Ranking variants of a minibinder against a DUF302 domain-containing protein

The target was a DUF302 domain-containing protein, with this sequence: MNVDKIAVDRFRILSSRPFDAVVTALKSAVGQPDWNQFVRASQAAASASDFERVVQRGLGRTGFMLFAEFDLGAVLRRESKSDAPKSVRFLVGNPLIMREMVKHVPDAGSYAPVTILVDERPDGVHLSYDRMESYLLPYGNTEALAVARDLDAKITALLRDCAG

The starting minibinder had this sequence: SADEAMADRMIASLLARAEAIKGGDFTEEERIDLGWRLLFSILFYMAPVHGRLPAARRARNDAIVSRILDEIFEEGPDGKMRVKPKRRS

Predicted complex (target, then binder):
Amino acid sequence: MNVDKIAVDRFRILSSRPFDAVVTALKSAVGQPDWNQFVRASQAAASASDFERVVQRGLGRTGFMLFAEFDLGAVLRRESKSDAPKSVRFLVGNPLIMREMVKHVPDAGSYAPVTILVDERPDGVHLSYDRMESYLLPYGNTEALAVARDLDAKITALLRDCAG
Amino acid sequence: SADEAMADRMIASLLARAEAIKGGDFTEEERIDLGWRLLFSILFYMAPVHGRLPAARRARNDAIVSRILDEIFEEGPDGKMRVKPKRRS
Repeated sequence: MNVDKIAVDRFRILSSRPFDAVVTALKSAVGQPDWNQFVRASQAAASASDFERVVQRGLGRTGFMLFAEFDLGAVLRRESKSDAPKSVRFLVGNPLIMREMVKHVPDAGSYAPVTILVDERPDGVHLSYDRMESYLLPYGNTEALAVARDLDAKITALLRDCAG
Repeated sequence: SADEAMADRMIASLLARAEAIKGGDFTEEERIDLGWRLLFSILFYMAPVHGRLPAARRARNDAIVSRILDEIFEEGPDGKMRVKPKRRS
């Protein structure tokens, strides 16, 4: 019934590192918990503090977990020549960060976990990410924006580190 | 209670999203994306609401969450959880 338009800032960085090196660096920087064990521990958590401890154990050194990895290049190679450019999409997040945004702006739940694209192009490997601040800016909530800016800074730092 | 009412709404939403993933006309990539976003939403339900519920309600909602996970996810050949592949005719 209503359509809202949101202007989005896309962060993009170029790397001269090989695609596989960038991907390996990103995956090593984020947590990859055993999801069956993680969900069971989350269900058993009796308090907010217990749940926070479960999440903390699943995070990587950057404060994020890897939720999913989509090999987009494989899809393209199936439809064309086997030398199609490599491309992968990552879902990366932290439920505790999302909680702090959603407390103030319920719609923030639609934008988590964040999407990171890593792909080969003629000029090198690109890493890109749409800033959470952009999505939250129209709501005018100072507390949610502060969390979003901190999230964006952490993702940007991760991408810079992966890019070399 | 307010916590129970909130949990009911969140659980209903999770169930509806799981049904949409199973029955929807999505590409495989869309299904995988929606599945993992559903997992993130399950964890969000657990953070502020689940632990405040009476024990019987927690157990009921645990069973619902477990059923959603079994319907949407499976153990892959590498032993890691993955979104179930689209069914083939």

All structures and changes in binding described here were predicted by computation, and none was measured.

The first design carried L39V, in helix 2 of the binder, where leucine rested against target W35. When the mutation was introduced into the starting sequence, predicted binding declined. The variant could not be placed reliably on the target, but valine is shorter and less suited to a helix, and may have fallen short of the tryptophan. The starting sequence remained the working design, the one on which each new mutation was made.

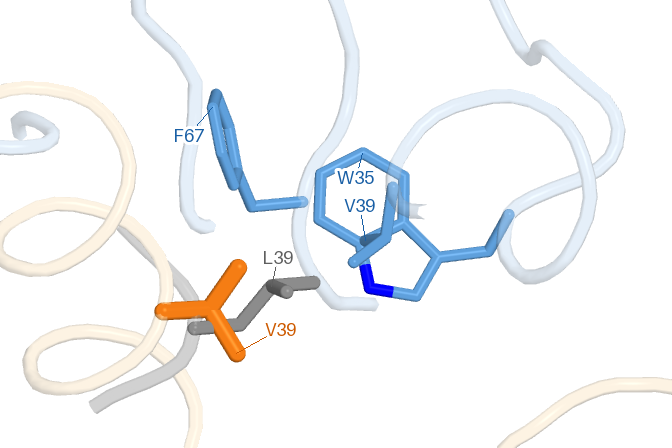
L39V near target W35, V39 and F67, with the old side chain in gray, the new one in orange and target residues in blue. Throughout, dashed lines are the polar contacts of just the one model drawn; some don't hold up in repeat predictions, and the text doesn't count them.

I32E replaced a helix 2 isoleucine that lay against target F70. Judged against the working design, the variant's predicted hold was firmer, and the mutation was kept. Glutamate touched the same ring, so the contacts did not explain the gain. Possibly the helix benefited from losing a β-branched residue, one whose side chain forks right beside the backbone.

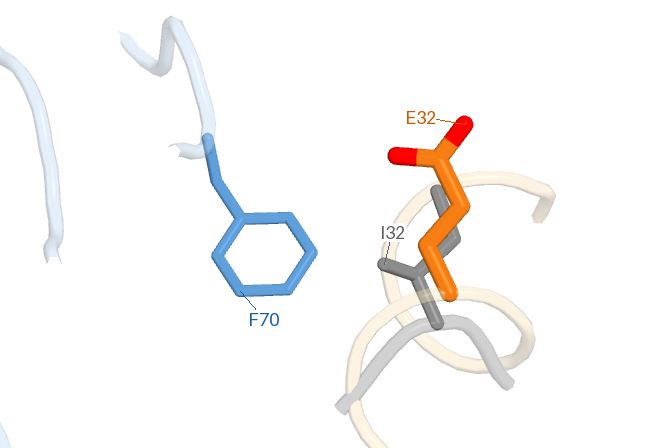
I32E beside target F70.

M46L changed a helix 2 methionine that contacted target S42, Q43 and F51. The variant was predicted to lose a great deal of affinity and was set aside. No dependable bound structure emerged. Both residues are hydrophobic and similar in size, which suggested that shape mattered: methionine is slender and flexible, whereas leucine ends in a fork.

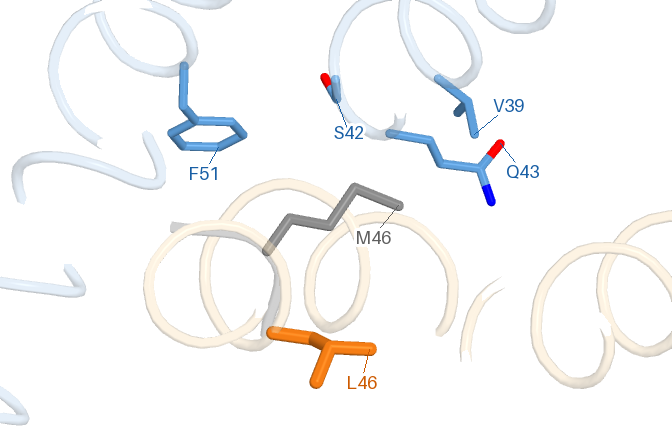
M46L laid onto the working design's pose, with target V39, S42, Q43 and F51.

F40W enlarged a helix 2 ring nestled among target F67, G93, N94, P95, M98, A112 and P113. Benchmarked against the working design, the variant ranked lower for predicted binding. Tryptophan met the same residues and reached no others, so the pocket was probably already well filled by phenylalanine, which stayed.

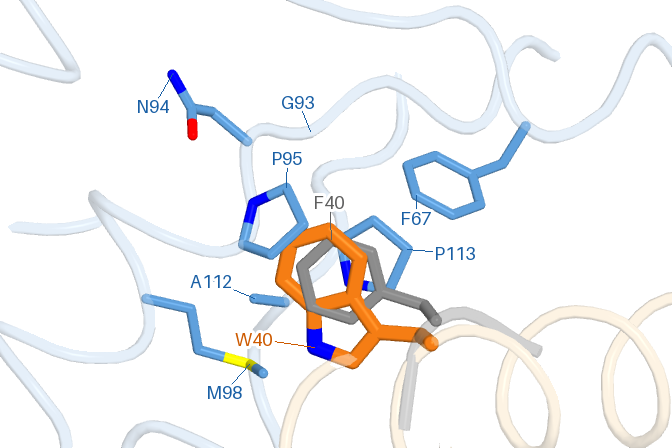
F40W among target F67, G93, N94, P95, M98, A112 and P113.

F40V put a small aliphatic side chain in place of the same ring, in the pocket around target F67, P95 and M98. It was expected to weaken binding severely and was dropped. The binder's position became uncertain, plausibly because valine would leave much of this largely nonpolar pocket empty.

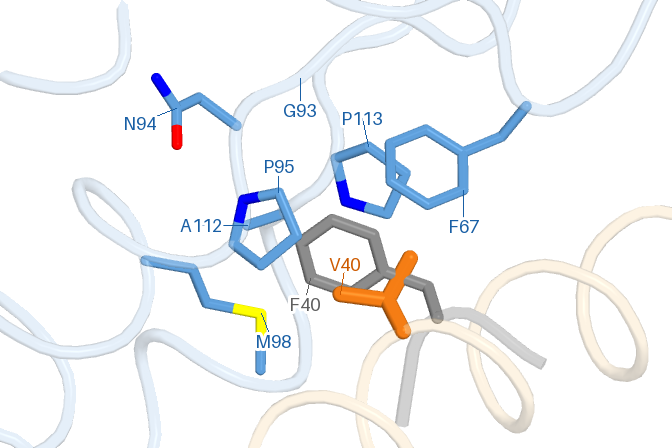
F40V with target F67, P95, M98, P113 and their neighbors.

In binder helix 3, S66V replaced a serine that only grazed target Q43. When it was introduced into the working design, computed binding declined, so serine stayed. Valine made equally marginal contact, leaving the loss unexplained by the interface, though a small polar residue may be a better neighbor for glutamine.

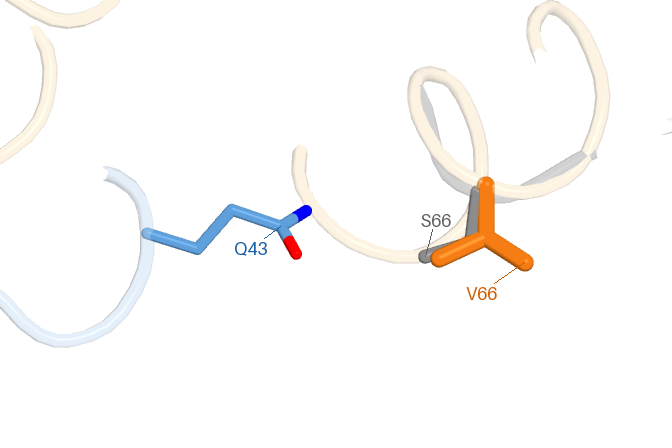
S66V beside target Q43.

R37N altered a helix 2 arginine that leaned on target L91 and formed hydrogen bonds to target T115 and the backbone of P113. Compared with the working design, the variant had a far looser predicted hold and was discarded. It gave no trustworthy model of the complex. Asparagine can form hydrogen bonds, but was probably too short to reach these partners.

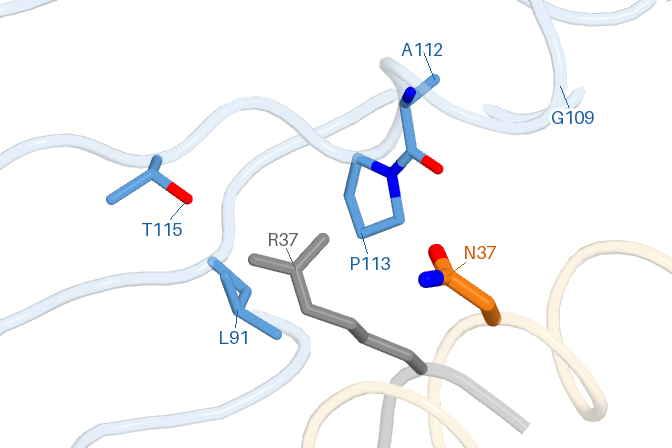
R37N with target L91, G109, A112, P113 and T115.

R37D reversed the charge of the same arginine, next to target L91, P113 and T115. The variant was predicted to lose much of its affinity, and arginine was retained. Again the binding arrangement was unresolved. Aspartate likely shared asparagine's lack of reach, and its carboxylate cannot donate a hydrogen bond to a backbone carbonyl.

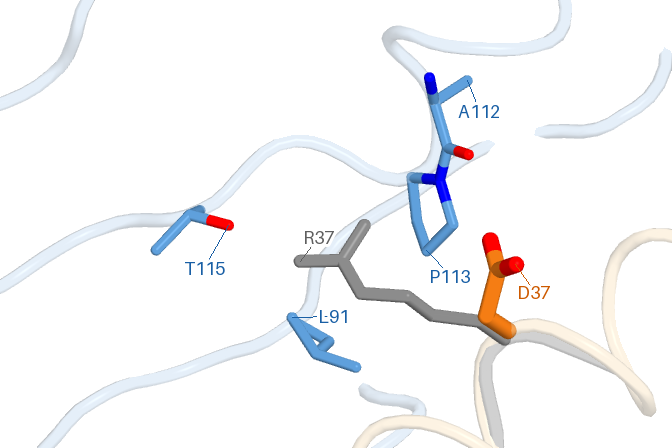
R37D laid onto the working design's pose, with target L91, A112, P113 and T115.

G51F added an aromatic ring in a binder loop, where glycine just brushed target A46. Set against the working design, the variant ranked far higher for predicted binding and took its place. The new ring lay across target A45, A46, S47 and A48 and met the target's own F51, probably burying nonpolar surface that glycine had left open. Other contacts shifted too. Binder L43 reached target F51 and binder M81 reached target V39, while binder M46 and D62 lost their links to target Q43, and binder A47 parted from target F51.

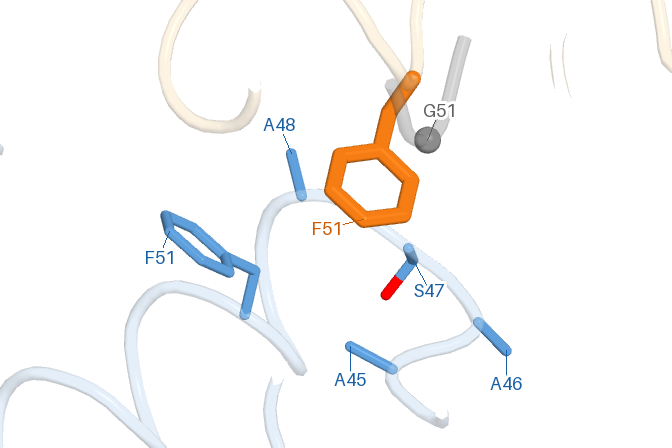
G51F with target A45, A46, S47, A48 and F51.

M46Y replaced the helix 2 methionine that now rested on target F51. The mutation was expected to weaken binding greatly and was not kept. No convincing complex was obtained. As with leucine, a side chain broader and stiffer than methionine may not have fitted the space.

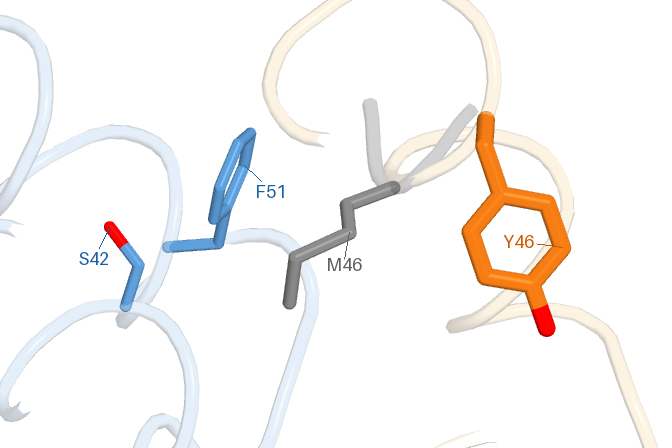
M46Y laid onto the working design's pose, with target S42 and F51.

L43N changed a helix 2 leucine surrounded by target F38, F51, F67 and P95. When it entered the working design, predicted binding fell sharply, so leucine stayed. The variant had no well-defined position on the target. Asparagine is close to leucine in size, but burying its amide among nonpolar rings would likely cost hydrogen bonds to water without replacing them.

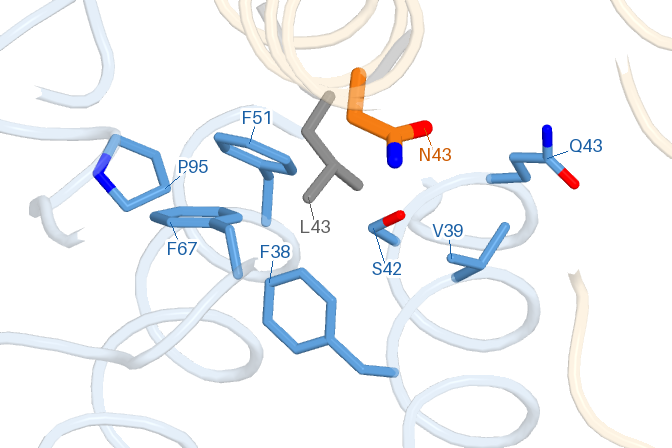
L43N with target F38, V39, S42, Q43, F51, F67 and P95.

E29M replaced a helix 2 glutamate that touched target V75 and formed a salt bridge with target R78. Judged against the working design, the variant's modelled hold was firmer, and the mutation joined I32E+G51F. Methionine gave up the salt bridge and settled against target F70 and L72. Covering these hydrophobic residues was probably worth more than the charge pair, since salt bridges near solvent often contribute little.

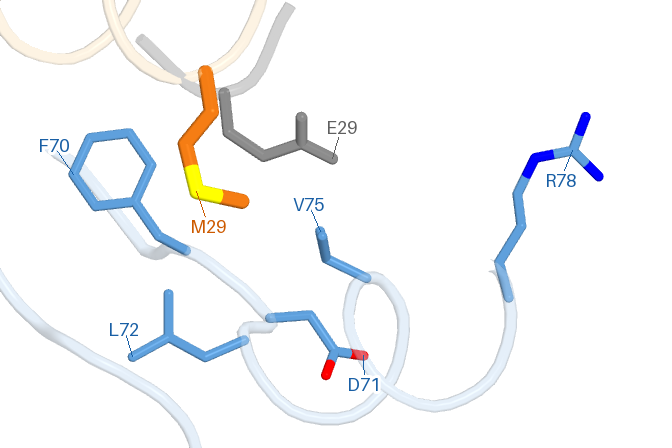
E29M with target F70, D71, L72, V75 and R78.

R37K exchanged one basic residue for another in helix 2, where arginine contacted target L91 and hydrogen-bonded to target T115. The variant was predicted to keep roughly the affinity of the working design, which was left unchanged. Lysine lay along target L91 and P113, lacked the hydrogen bond and brought its charge close to the like-charged target R89. Alongside the asparagine and aspartate results, this suggested that a long, basic side chain mattered more than that particular bond.

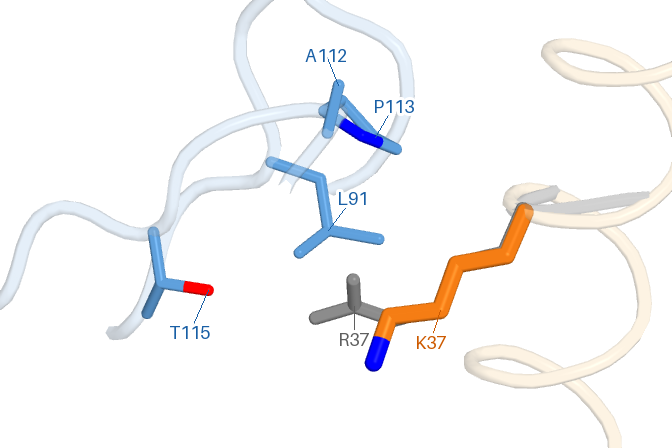
R37K with target L91, A112, P113 and T115.

E32M removed the charge from the helix 2 position beside target F70. Benchmarked against the working design, the variant ranked about equally for predicted binding, and glutamate stayed. Methionine touched the same ring. The earlier gain over isoleucine therefore seemed to owe less to charge than to the flexible, helix-friendly chain that glutamate and methionine share.

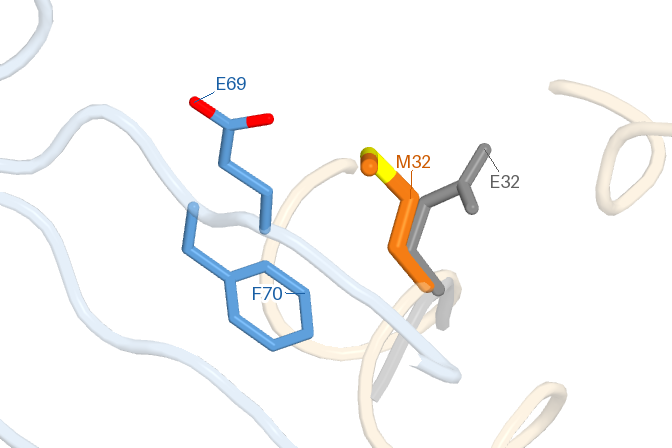
E32M beside target E69 and F70.

F51A trimmed the binder's loop phenylalanine, which covered target A45 through A48 and target F51, to a methyl group. It was expected to weaken binding and was passed over. Alanine touched only target S47. Binder L43 lost target F51 and binder M81 lost target V39, although binder M29, L43 and M46 picked up target V75, W35 and Q43, respectively. Those additions apparently could not make up for the missing ring.

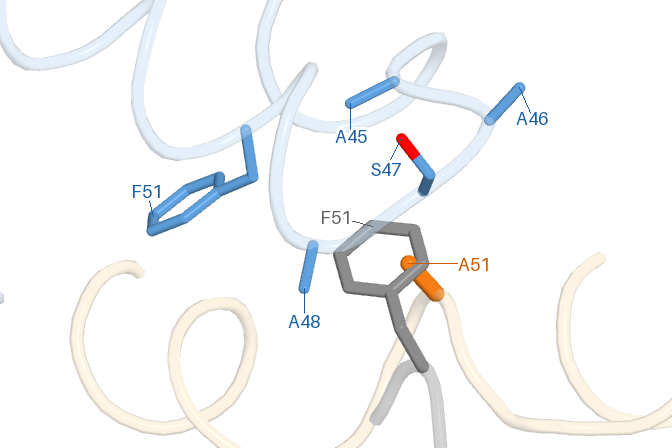
Binder F51A with target A45, A46, S47, A48 and F51.

F51I offered the same target patch a branched aliphatic side chain instead of the binder's ring. When it was introduced, computed binding declined steeply, and phenylalanine was retained. Isoleucine reached only target A46 and S47, and the contact shifts that had accompanied G51F were reversed. Because the loss exceeded that with alanine, hydrophobic bulk alone seemed insufficient. The patch may favor a flat ring, and β-branching may have strained the binder's loop.

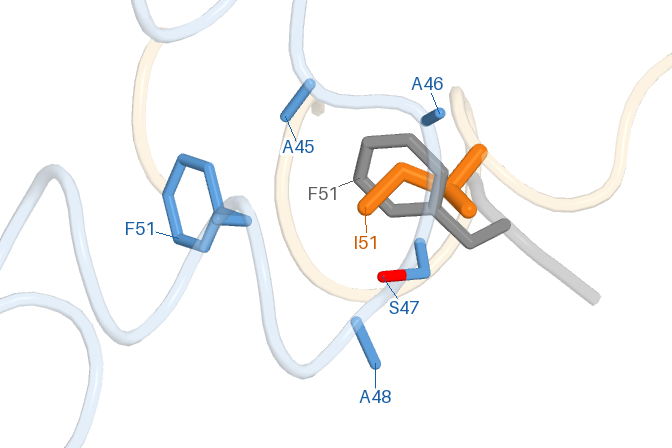
Binder F51I with target A45, A46, S47, A48 and F51.

In binder strand 2, G79S changed a glycine whose backbone formed a hydrogen bond to target N36. Relative to the working design, the predicted hold was neither appreciably firmer nor looser, and glycine stayed. Serine preserved the bond, presumably because a main-chain contact depends little on a small added side chain.

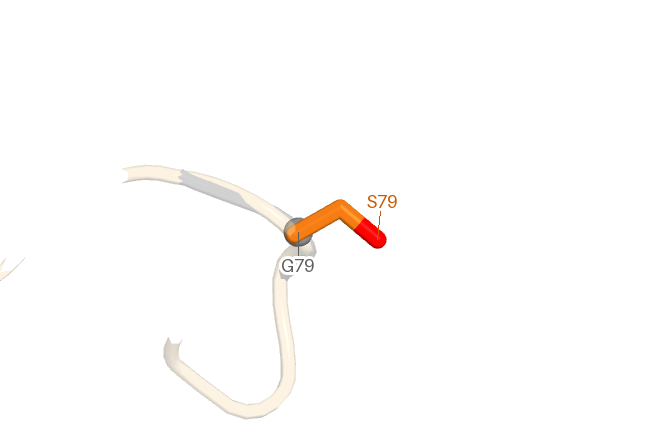
G79S, with no target residue near enough to be drawn.

F44L replaced a helix 2 phenylalanine lying against M98, R99 and V102 on a target helix. The variant was predicted to gain affinity and became the working design. Leucine kept the same partners, while binder R37 gained contact with target P113 and binder L69 with target Q43. The smaller side chain may have let the binder seat itself more closely.

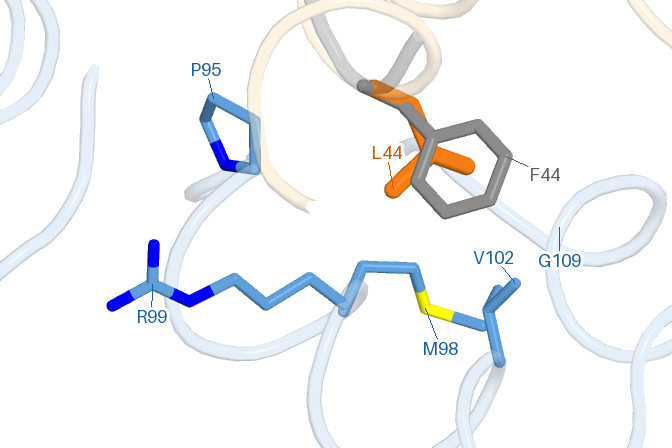
F44L with target P95, M98, R99, V102 and G109.

The best design overall carried E29M+I32E+F44L+G51F. It ranked far above the starting design for predicted binding, and its interface was modelled with confidence.

Its sequence was: SADEAMADRMIASLLARAEAIKGGDFTEMEREDLGWRLLFSILLYMAPVHFRLPAARRARNDAIVSRILDEIFEEGPDGKMRVKPKRRS

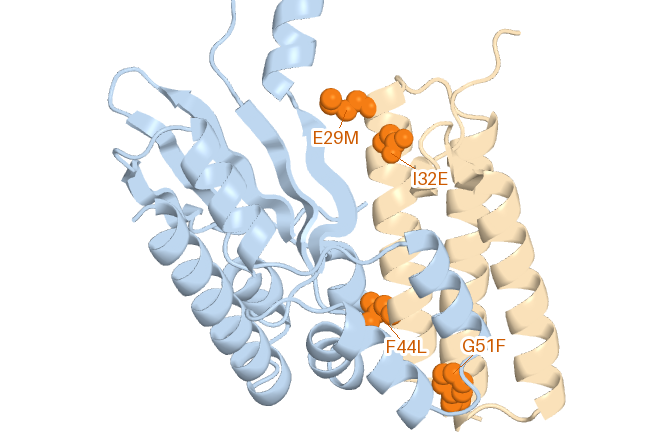
The final complex, with the target in pale blue, the binder in pale orange and side chains that differ from the start as orange spheres.

Taken together, the predictions favored a binder that presented a mostly hydrophobic face of helix 2, with each side chain matched to its site. That meant phenylalanine at binder position 40 for the pocket around target P95 and M98, leucine at 39, 43 and 44, a slender methionine at 46, and a long arginine or lysine at 37. Near target F70, they favored methionine at binder position 29 and glutamate or methionine at 32. Beyond the helix, phenylalanine at binder position 51 gave the largest predicted gain, covering target A45 through A48 and F51. Binder D33, W36 and M81 also lay in the interface but were never varied.

The predictions disfavored short polar residues at binder positions 37 and 43, a larger ring or a much smaller side chain at 40, leucine or tyrosine at 46, and any tested alternative to the ring at 51. The β-branched residues valine and isoleucine ranked lower wherever they were compared, at binder positions 32, 39, 40, 51 and 66, so shape and reach appeared to matter as much as hydrophobicity.